# Side-chain swaps in a nanobody against a SnoaL-like protein

The target is a bacterial SnoaL-like domain-containing protein.

Target sequence: MSTEQLMQRFAAALETDISILKELCSENCKLWHSNDNVWMEQRPALEAFMVAQQAGMIPKFDEVRTMATANGFLAQTSLTMPKIGKIHALQLMTVKDGRISSIEEYIGPEMDLAARLAEA

Starting nanobody (both chains are numbered sequentially): QVQLQESGGGLVQPGGSLRLSCAASGSIYIIYLMGWYRQAPGKQREQVATINLLRITNYADSVKGRFTISRDNAKNTVYLQMNSLKPEDTAVYYCNARSILTLFTPADSWGQGTQVTVSS

Structure prediction before any mutation:
């Protein structure tokens, strides 16, 4: 599968059916998050997301934007979570043999940094 | 992290009934799976029942037909109705919750346990 096809199907999966990632990702795909600096198997996280999306608990994304990179593609996503607020995230996908082999997710909740520094 | 508080345990005669409750609180977003596990003295912890956001359930064979799990998604609370209790059901019962903290980031939380004792 071409990187452009992977990018298009990835964006659609976020909005409609995340189970499509089973086809797009290798079976041993690894997942990393900036909030805890931990690598894990992608499949369990995907299954959790699938249940939540099917239950109607995942808000609509405010923005989903993709762009190609030398080793795969990047997704820039934004959504507003109840009680947490707006989150901007960046997912860096490494592509190998036409499939996503790893996802590194950088997570940025919106915050007023000036207000936070004034409290210090 | 999700904090889990069990209640409803106690002493009951064989053939009796108890209803366990477990309420989730803290920094939570989506709890996609909740369940009950139990551990008798000298035994390993075993799954009793689970229920997901879509109310799909799984039961251990030893409790099918006697125990019923249910959940209130709005309150993030799970219940275990235990009927026709047997001395073999004597154990500490633990609540478990699996949640999504961010996109693709699952988390696993356990309660402190509530004692159920079935004896004459």
């Amino acid at each position: 599968m071409s990187t452009e096809q992977l990018m298009q199907r990835f964006a659609a999966a976020l909005e409609t059916d995340i189970s499509i990632l089973k086809e797009l990702c290798s079976e041993n795909c690894k997942l990393w998050h900036s909030n805890d600096n931990v690598w894990m198997e992608q499949r369990p996280a995907l299954e959790a997301f699938m249940v939540a999306q099917q239950a109607g608990m995942i808000p609509k994304f405010d923005e989903v934007r993709t762009m190609a990179t030398a080793n795969g593609f990047l997704a820039q996503t934004s959504l507003t979570m109840p009680k947490i607020g707006k989150i901007h995230a960046l997912q860096l996908m490494t592509v190998k043999d036409g499939r996503i082999s790893s996802i590194e997710e950088y997570i940025g909740p919106e915050m007023d940094l000036a207000a936070r520094l004034a409290e210090a | 992290q999700v904090q889990l508080q069990e209640s409803g345990g106690g002493l009951v005669q064989p053939g009796g009934s108890l209803r366990l409750s477990c309420a989730a609180s803290g920094s939570i977003y989506i709890i996609y799976l909740m369940g009950w596990y139990r551990q008798a003295p000298g035994k390993q912890r075993e799954q009793v029942a689970t229920i997901n956001l879509l109310r799909i359930t799984n039961y251990a064979d030893s409790v099918k037909g006697r125990f019923t799990i249910s959940r209130d998604n709005a309150k993030n609370t799970v219940y275990l109705q235990m009927n026709s209790l047997k001395p073999e059901d004597t154990a500490v019962y633990y609540c478990n919750a699996r949640s999504i903290l961010t996109l693709f980031t699952p988390a696993d939380s356990w309660g402190q346990g509530t004692q159920v004792t079935v004896s004459s």

All structures and outcomes here are computer predictions, and none is a laboratory measurement.

## Round 1

Problem: How does Leu54Ala, in the nanobody's CDR2 loop, affect the starting design?

Solution: It ranks far worse. Leu54 lies against the target's helical Gln54 and Ala55, whereas the alanine variant cannot be placed reliably. A lone methyl group probably cannot reach far enough to cover that surface.

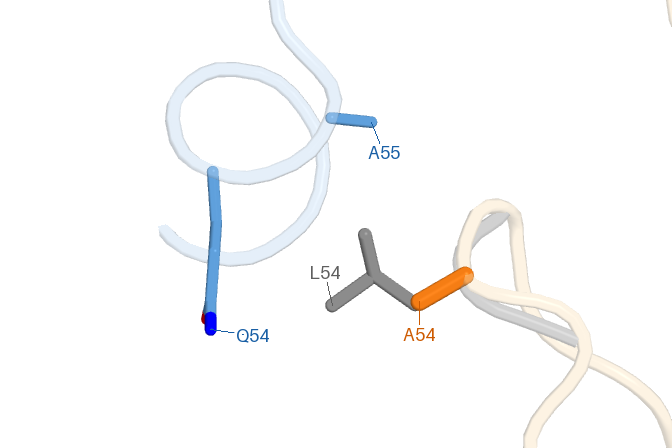
Leu54Ala laid onto the earlier pose, with the old side chain gray, the new one orange and the target's Gln54 and Ala55 blue. Only one of the repeated predictions is pictured each time, with dashes for its possible hydrogen bonds; the description keeps to bonds found in a majority of the models.

## Round 2

Problem: What does Leu103Asn do in CDR3?

Solution: Predicted binding is reduced. Leucine touches the target's Phe49 and Phe61, and with asparagine the binding position becomes uncertain. An amide likely gives up water here without adequate compensation from the aromatic rings.

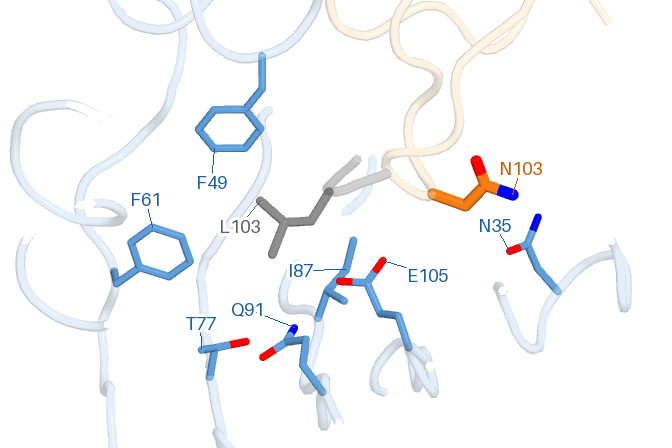
Leu103Asn laid onto the earlier pose, near the target's Phe49, Phe61 and Gln91.

## Round 3

Problem: What follows from Ile30Leu in CDR1?

Solution: The variant comes out behind in the prediction. Ile30 rests on the target's Ala52 and Met57, while leucine yields no dependable arrangement. The two are isomers, so the position of the branch may matter. The starting sequence remains the working design.

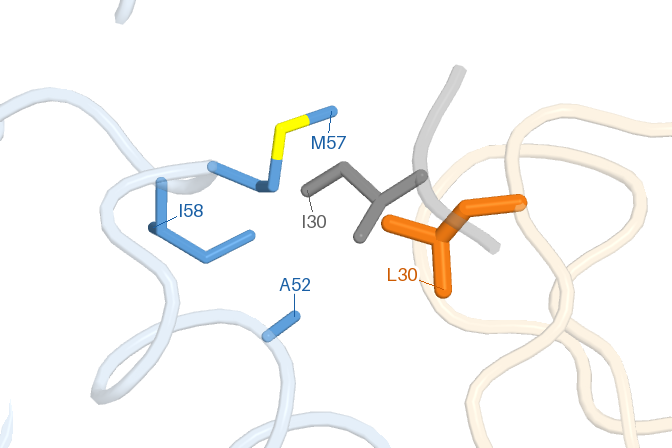
Ile30Leu beside the target's Ala52, Met57 and Ile58.

## Round 4

Problem: How does Pro106Leu fare in CDR3?

Solution: It ranks better and becomes the working design. Proline touches the target's Met40 and Ala45, and leucine keeps only Ala45. Nearby, however, the nanobody's Thr102, Leu103 and Phe104 gain the target's Ile87, Gln91 and Ala45, respectively. Removing the proline ring may let the loop settle more closely, despite a lost hydrogen bond from Thr105 to the target's His33.

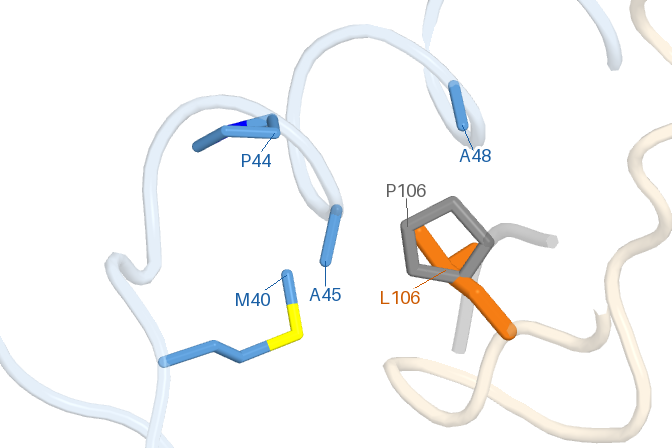
Pro106Leu with the target's Met40, Pro44, Ala45 and Ala48.

## Round 5

Problem: What is the effect of Ile28Tyr in CDR1?

Solution: The predicted effect is negative. Isoleucine grazes the target's Pro82 and Ile84, but tyrosine finds no lasting partner. The nanobody shifts, trading some contacts for others, and its Leu53 leaves the target's Ala52. The larger ring may disturb the fit without adding anything itself.

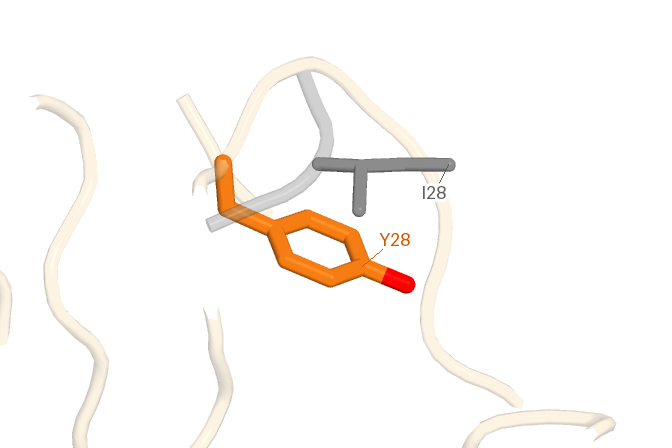
Ile28Tyr with the old binder laid onto the new pose and no target residue close enough to draw.

## Round 6

Problem: What happens with Thr105Ile in CDR3?

Solution: Predicted binding is essentially unchanged, and the working design keeps threonine. Thr105 touches the target's His33 and hydrogen-bonds to its Glu105. Isoleucine loses that bonding but keeps His33 and adds the target's Ile107. Extra nonpolar contact plausibly makes up for the missing hydroxyl.

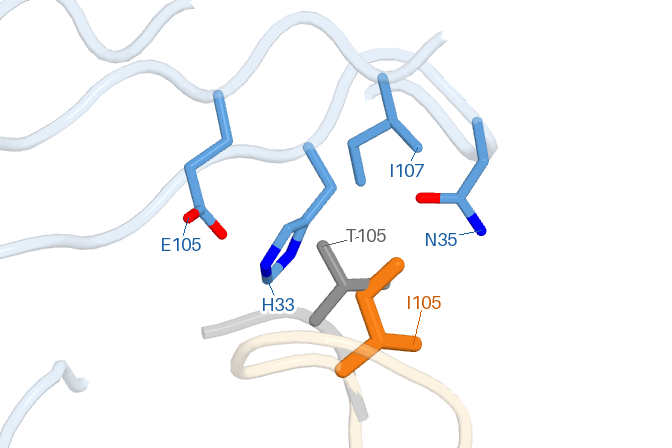
Thr105Ile among the target's His33, Asn35, Glu105 and Ile107.

## Round 7

Problem: Where does Thr102Pro, in CDR3, leave the design?

Solution: It comes out ahead in the prediction and joins Leu106 in the working design. Threonine contacts the target's Ile87 and Ile107 and hydrogen-bonds to its Glu105. Proline instead meets the target's Ile58, Leu79 and Met81, while the nanobody's Ile100 gains the target's Phe49. The nonpolar ring seems suited to this greasy patch and may also steady the loop.

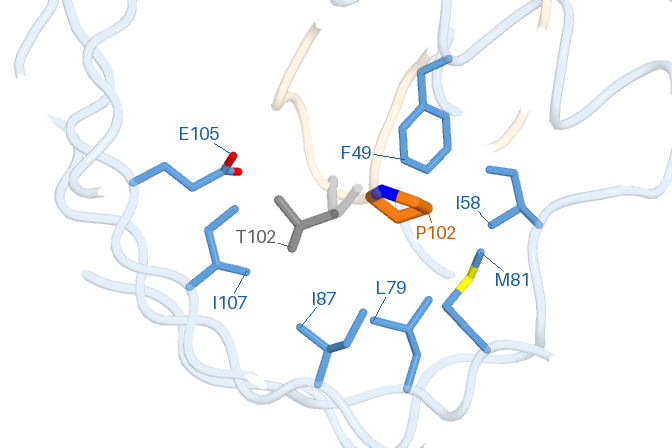
Thr102Pro with target residues including Ile58, Leu79, Met81 and Glu105.

## Round 8

Problem: How does Ile30Tyr in CDR1 compare with the working design?

Solution: It is far inferior by the score. Isoleucine sits against the target's Ala52, Met57 and Met81. Tyrosine keeps the methionines, leaves Ala52, reaches Pro82 and Ile84, and hydrogen-bonds to the Pro82 backbone. Meanwhile, the nanobody's Asn52 and Leu53 lose the target's Val51 and Ala52, respectively. The new contacts apparently cannot repay a poorer fit along that helix.

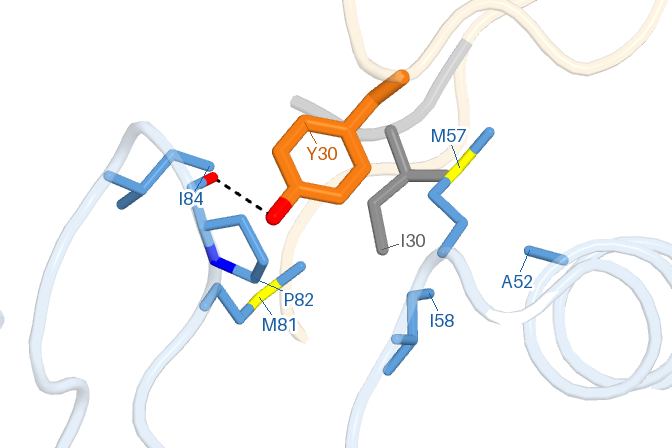
Ile30Tyr near the target's Ala52, Met57, Met81, Pro82 and Ile84.

## Round 9

Problem: What comes of Phe104His in CDR3?

Solution: Predicted binding is greatly reduced. Phenylalanine nestles among the target's Ile18, Leu21, Leu31, Ala45, Leu46 and Phe49, with backbone hydrogen bonds to the target's His33 and Glu105. Histidine loses all of this and merely touches His33. Its smaller, more polar ring is probably a poor match for such a hydrophobic pocket.

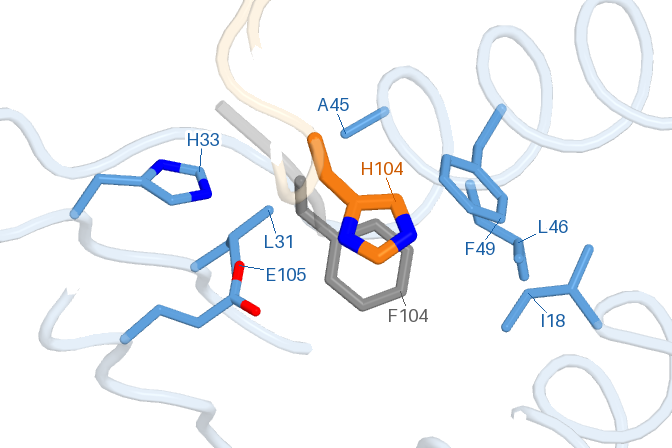
Phe104His with target residues including Ile18, Leu31, His33, Leu46 and Phe49.

## Round 10

Problem: What is the result of Leu103Trp in CDR3?

Solution: The variant ranks worse. Leucine now contacts the target's Leu14, Phe61, Ala89, Gln91 and Glu105. Tryptophan leaves Leu14 and spreads over strand residues including Thr77, Leu79 and Ile87. Next door, the nanobody's Phe104 loses the target's Leu21 and its backbone bond to Glu105, suggesting that the extra bulk unsettles this neighbor.

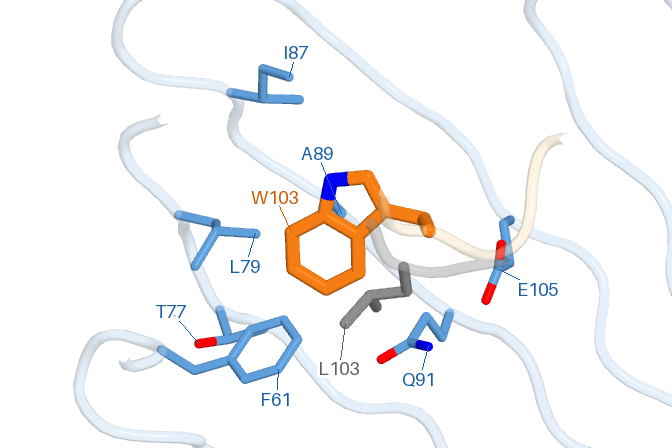
Leu103Trp against the target's Phe61, Thr77, Leu79, Ile87 and Gln91.

## Round 11

Problem: How does the design respond to Ile100Thr in CDR3?

Solution: The predicted effect is strongly negative. Isoleucine covers the target's Ala48 and Phe49, but threonine reaches only Ala48. The nanobody's Leu101 also loses the target's Ile87, and Phe104 loses its backbone bond to the target's Glu105. Shorter reach, added polarity or both could be responsible.

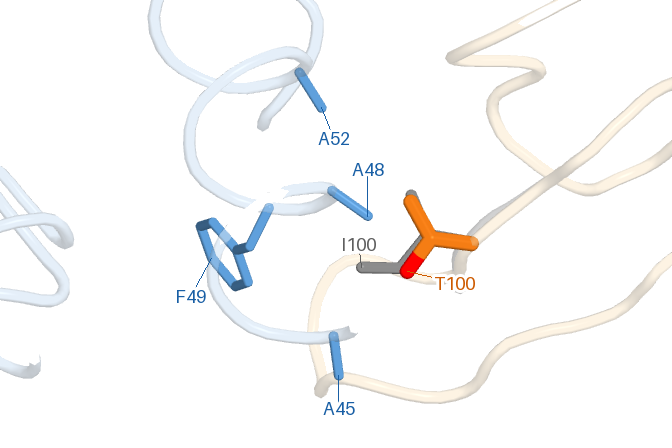
Ile100Thr facing the target's Ala45, Ala48, Phe49 and Ala52.

## Round 12

Problem: What does Ile100Val do at the same position?

Solution: It falls far behind in the prediction. Like threonine, valine keeps the target's Ala48 and misses Phe49, and the same neighboring contacts disappear. Since valine is nonpolar, the likelier explanation for both swaps is insufficient length.

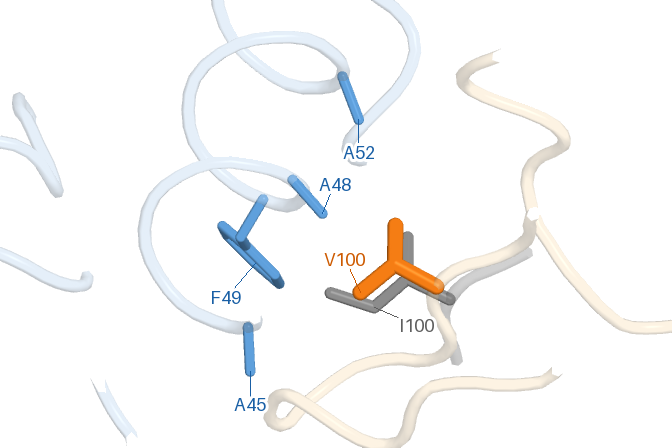
Ile100Val facing the target's Ala45, Ala48, Phe49 and Ala52.

## Round 13

Problem: How does Thr105Ser in CDR3 turn out?

Solution: It ranks much worse. Threonine now presses against the target's His33 and Ile107 and hydrogen-bonds to its Glu105. Serine retains only a backbone bond to His33. Because isoleucine was tolerated in an earlier working design, branched bulk appears more important here than a hydroxyl.

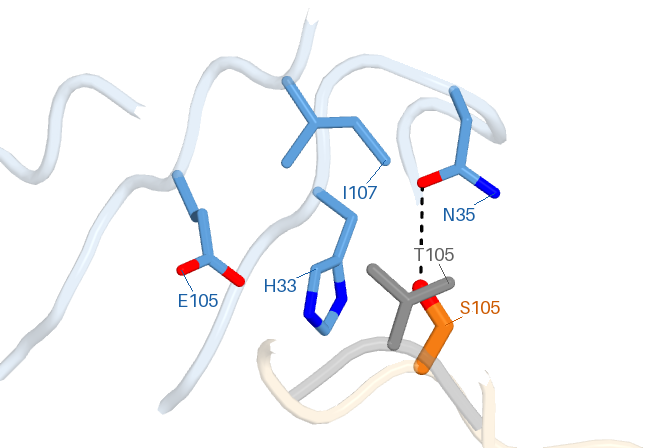
Thr105Ser among the target's His33, Asn35, Glu105 and Ile107.

## Round 14

Problem: What effect does Leu103Thr have in CDR3?

Solution: Predicted binding is sharply reduced. Threonine keeps the target's Ala89 and hydrogen-bonds to its Glu105, but gives up leucine's contacts with Leu14, Phe61 and Gln91. Taken with asparagine and tryptophan, this suggests a site suited to a medium-sized hydrophobic side chain.

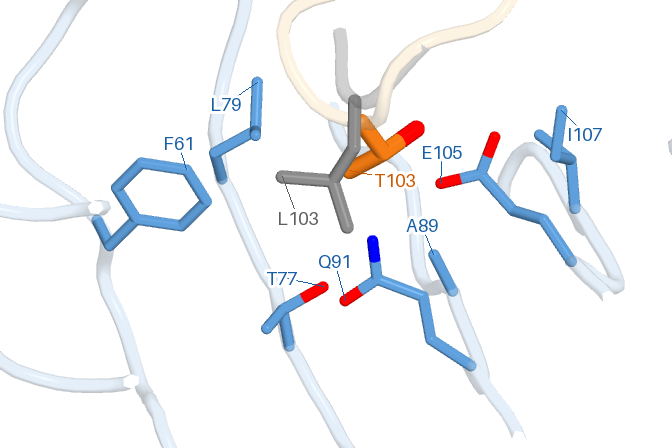
Leu103Thr near the target's Phe61, Ala89, Gln91 and Glu105.

## Round 15

Problem: How does Ile30Pro fare in CDR1?

Solution: It is markedly inferior by the score. Proline keeps the target's Met57 and Met81 but loses Ala52, and several CDR3 contacts change too. It may also strain the CDR1 backbone. With leucine and tyrosine also behind, isoleucine's particular shape seems to matter.

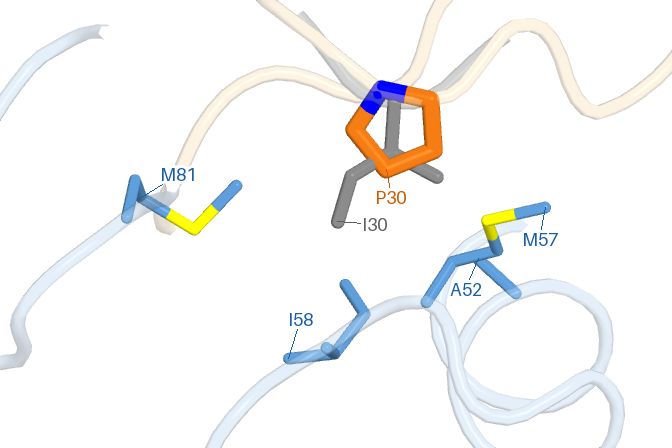
Ile30Pro beside the target's Ala52, Met57, Ile58 and Met81.

## Round 16

Problem: What follows from Ala107Phe in CDR3?

Solution: Predicted binding is improved, and the swap enters the working design. Alanine has no consistent contact with the target, and phenylalanine only brushes its Asn35. Elsewhere, the nanobody's Tyr29 replaces Ile28 against the target's Ile84. These small changes do not explain the gain.

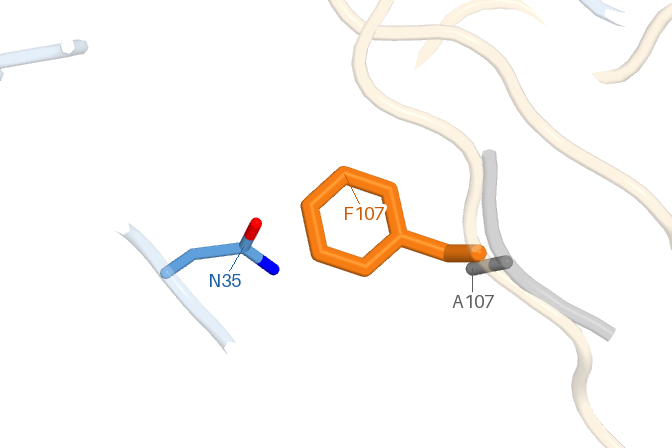
Ala107Phe near the target's Asn35.

## What this target wants

The best design combines Thr102Pro, Pro106Leu and Ala107Phe. It ranks far better than the start, and its interface is modelled with confidence.

Final nanobody: QVQLQESGGGLVQPGGSLRLSCAASGSIYIIYLMGWYRQAPGKQREQVATINLLRITNYADSVKGRFTISRDNAKNTVYLQMNSLKPEDTAVYYCNARSILPLFTLFDSWGQGTQVTVSS

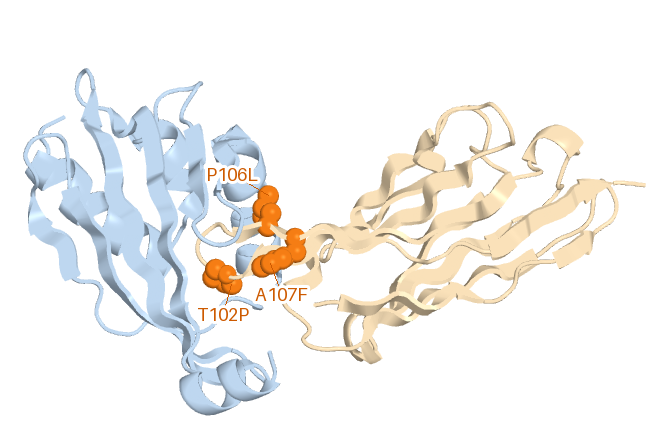
The final complex, with the target pale blue, the nanobody pale orange and the side chains that differ from the start as orange spheres.

The predictions favor a largely hydrophobic interface carried by CDR3. The nanobody's Phe104 fills the pocket around the target's Leu21, Leu31 and Phe49, with backbone bonds to the target's His33 and Glu105. Position 103 suits leucine, position 102 suits proline, and position 100 needs isoleucine's reach to the target's Phe49. Position 105 accepts branched threonine or isoleucine. Leucine is favored at 106, possibly through loop shape, and phenylalanine at 107 for unclear reasons.

Outside CDR3, the predictions favor keeping Ile30 against the target's Ala52, Met57 and Met81, and Leu54 against its Gln54 and Ala55. They disfavor shorter side chains at nanobody positions 54, 100 and 105, polar replacements at 103 and 104, and large rings at 28, 30 and 103. Here, new contacts or hydrogen bonds seem to count for little when they cost an existing close fit.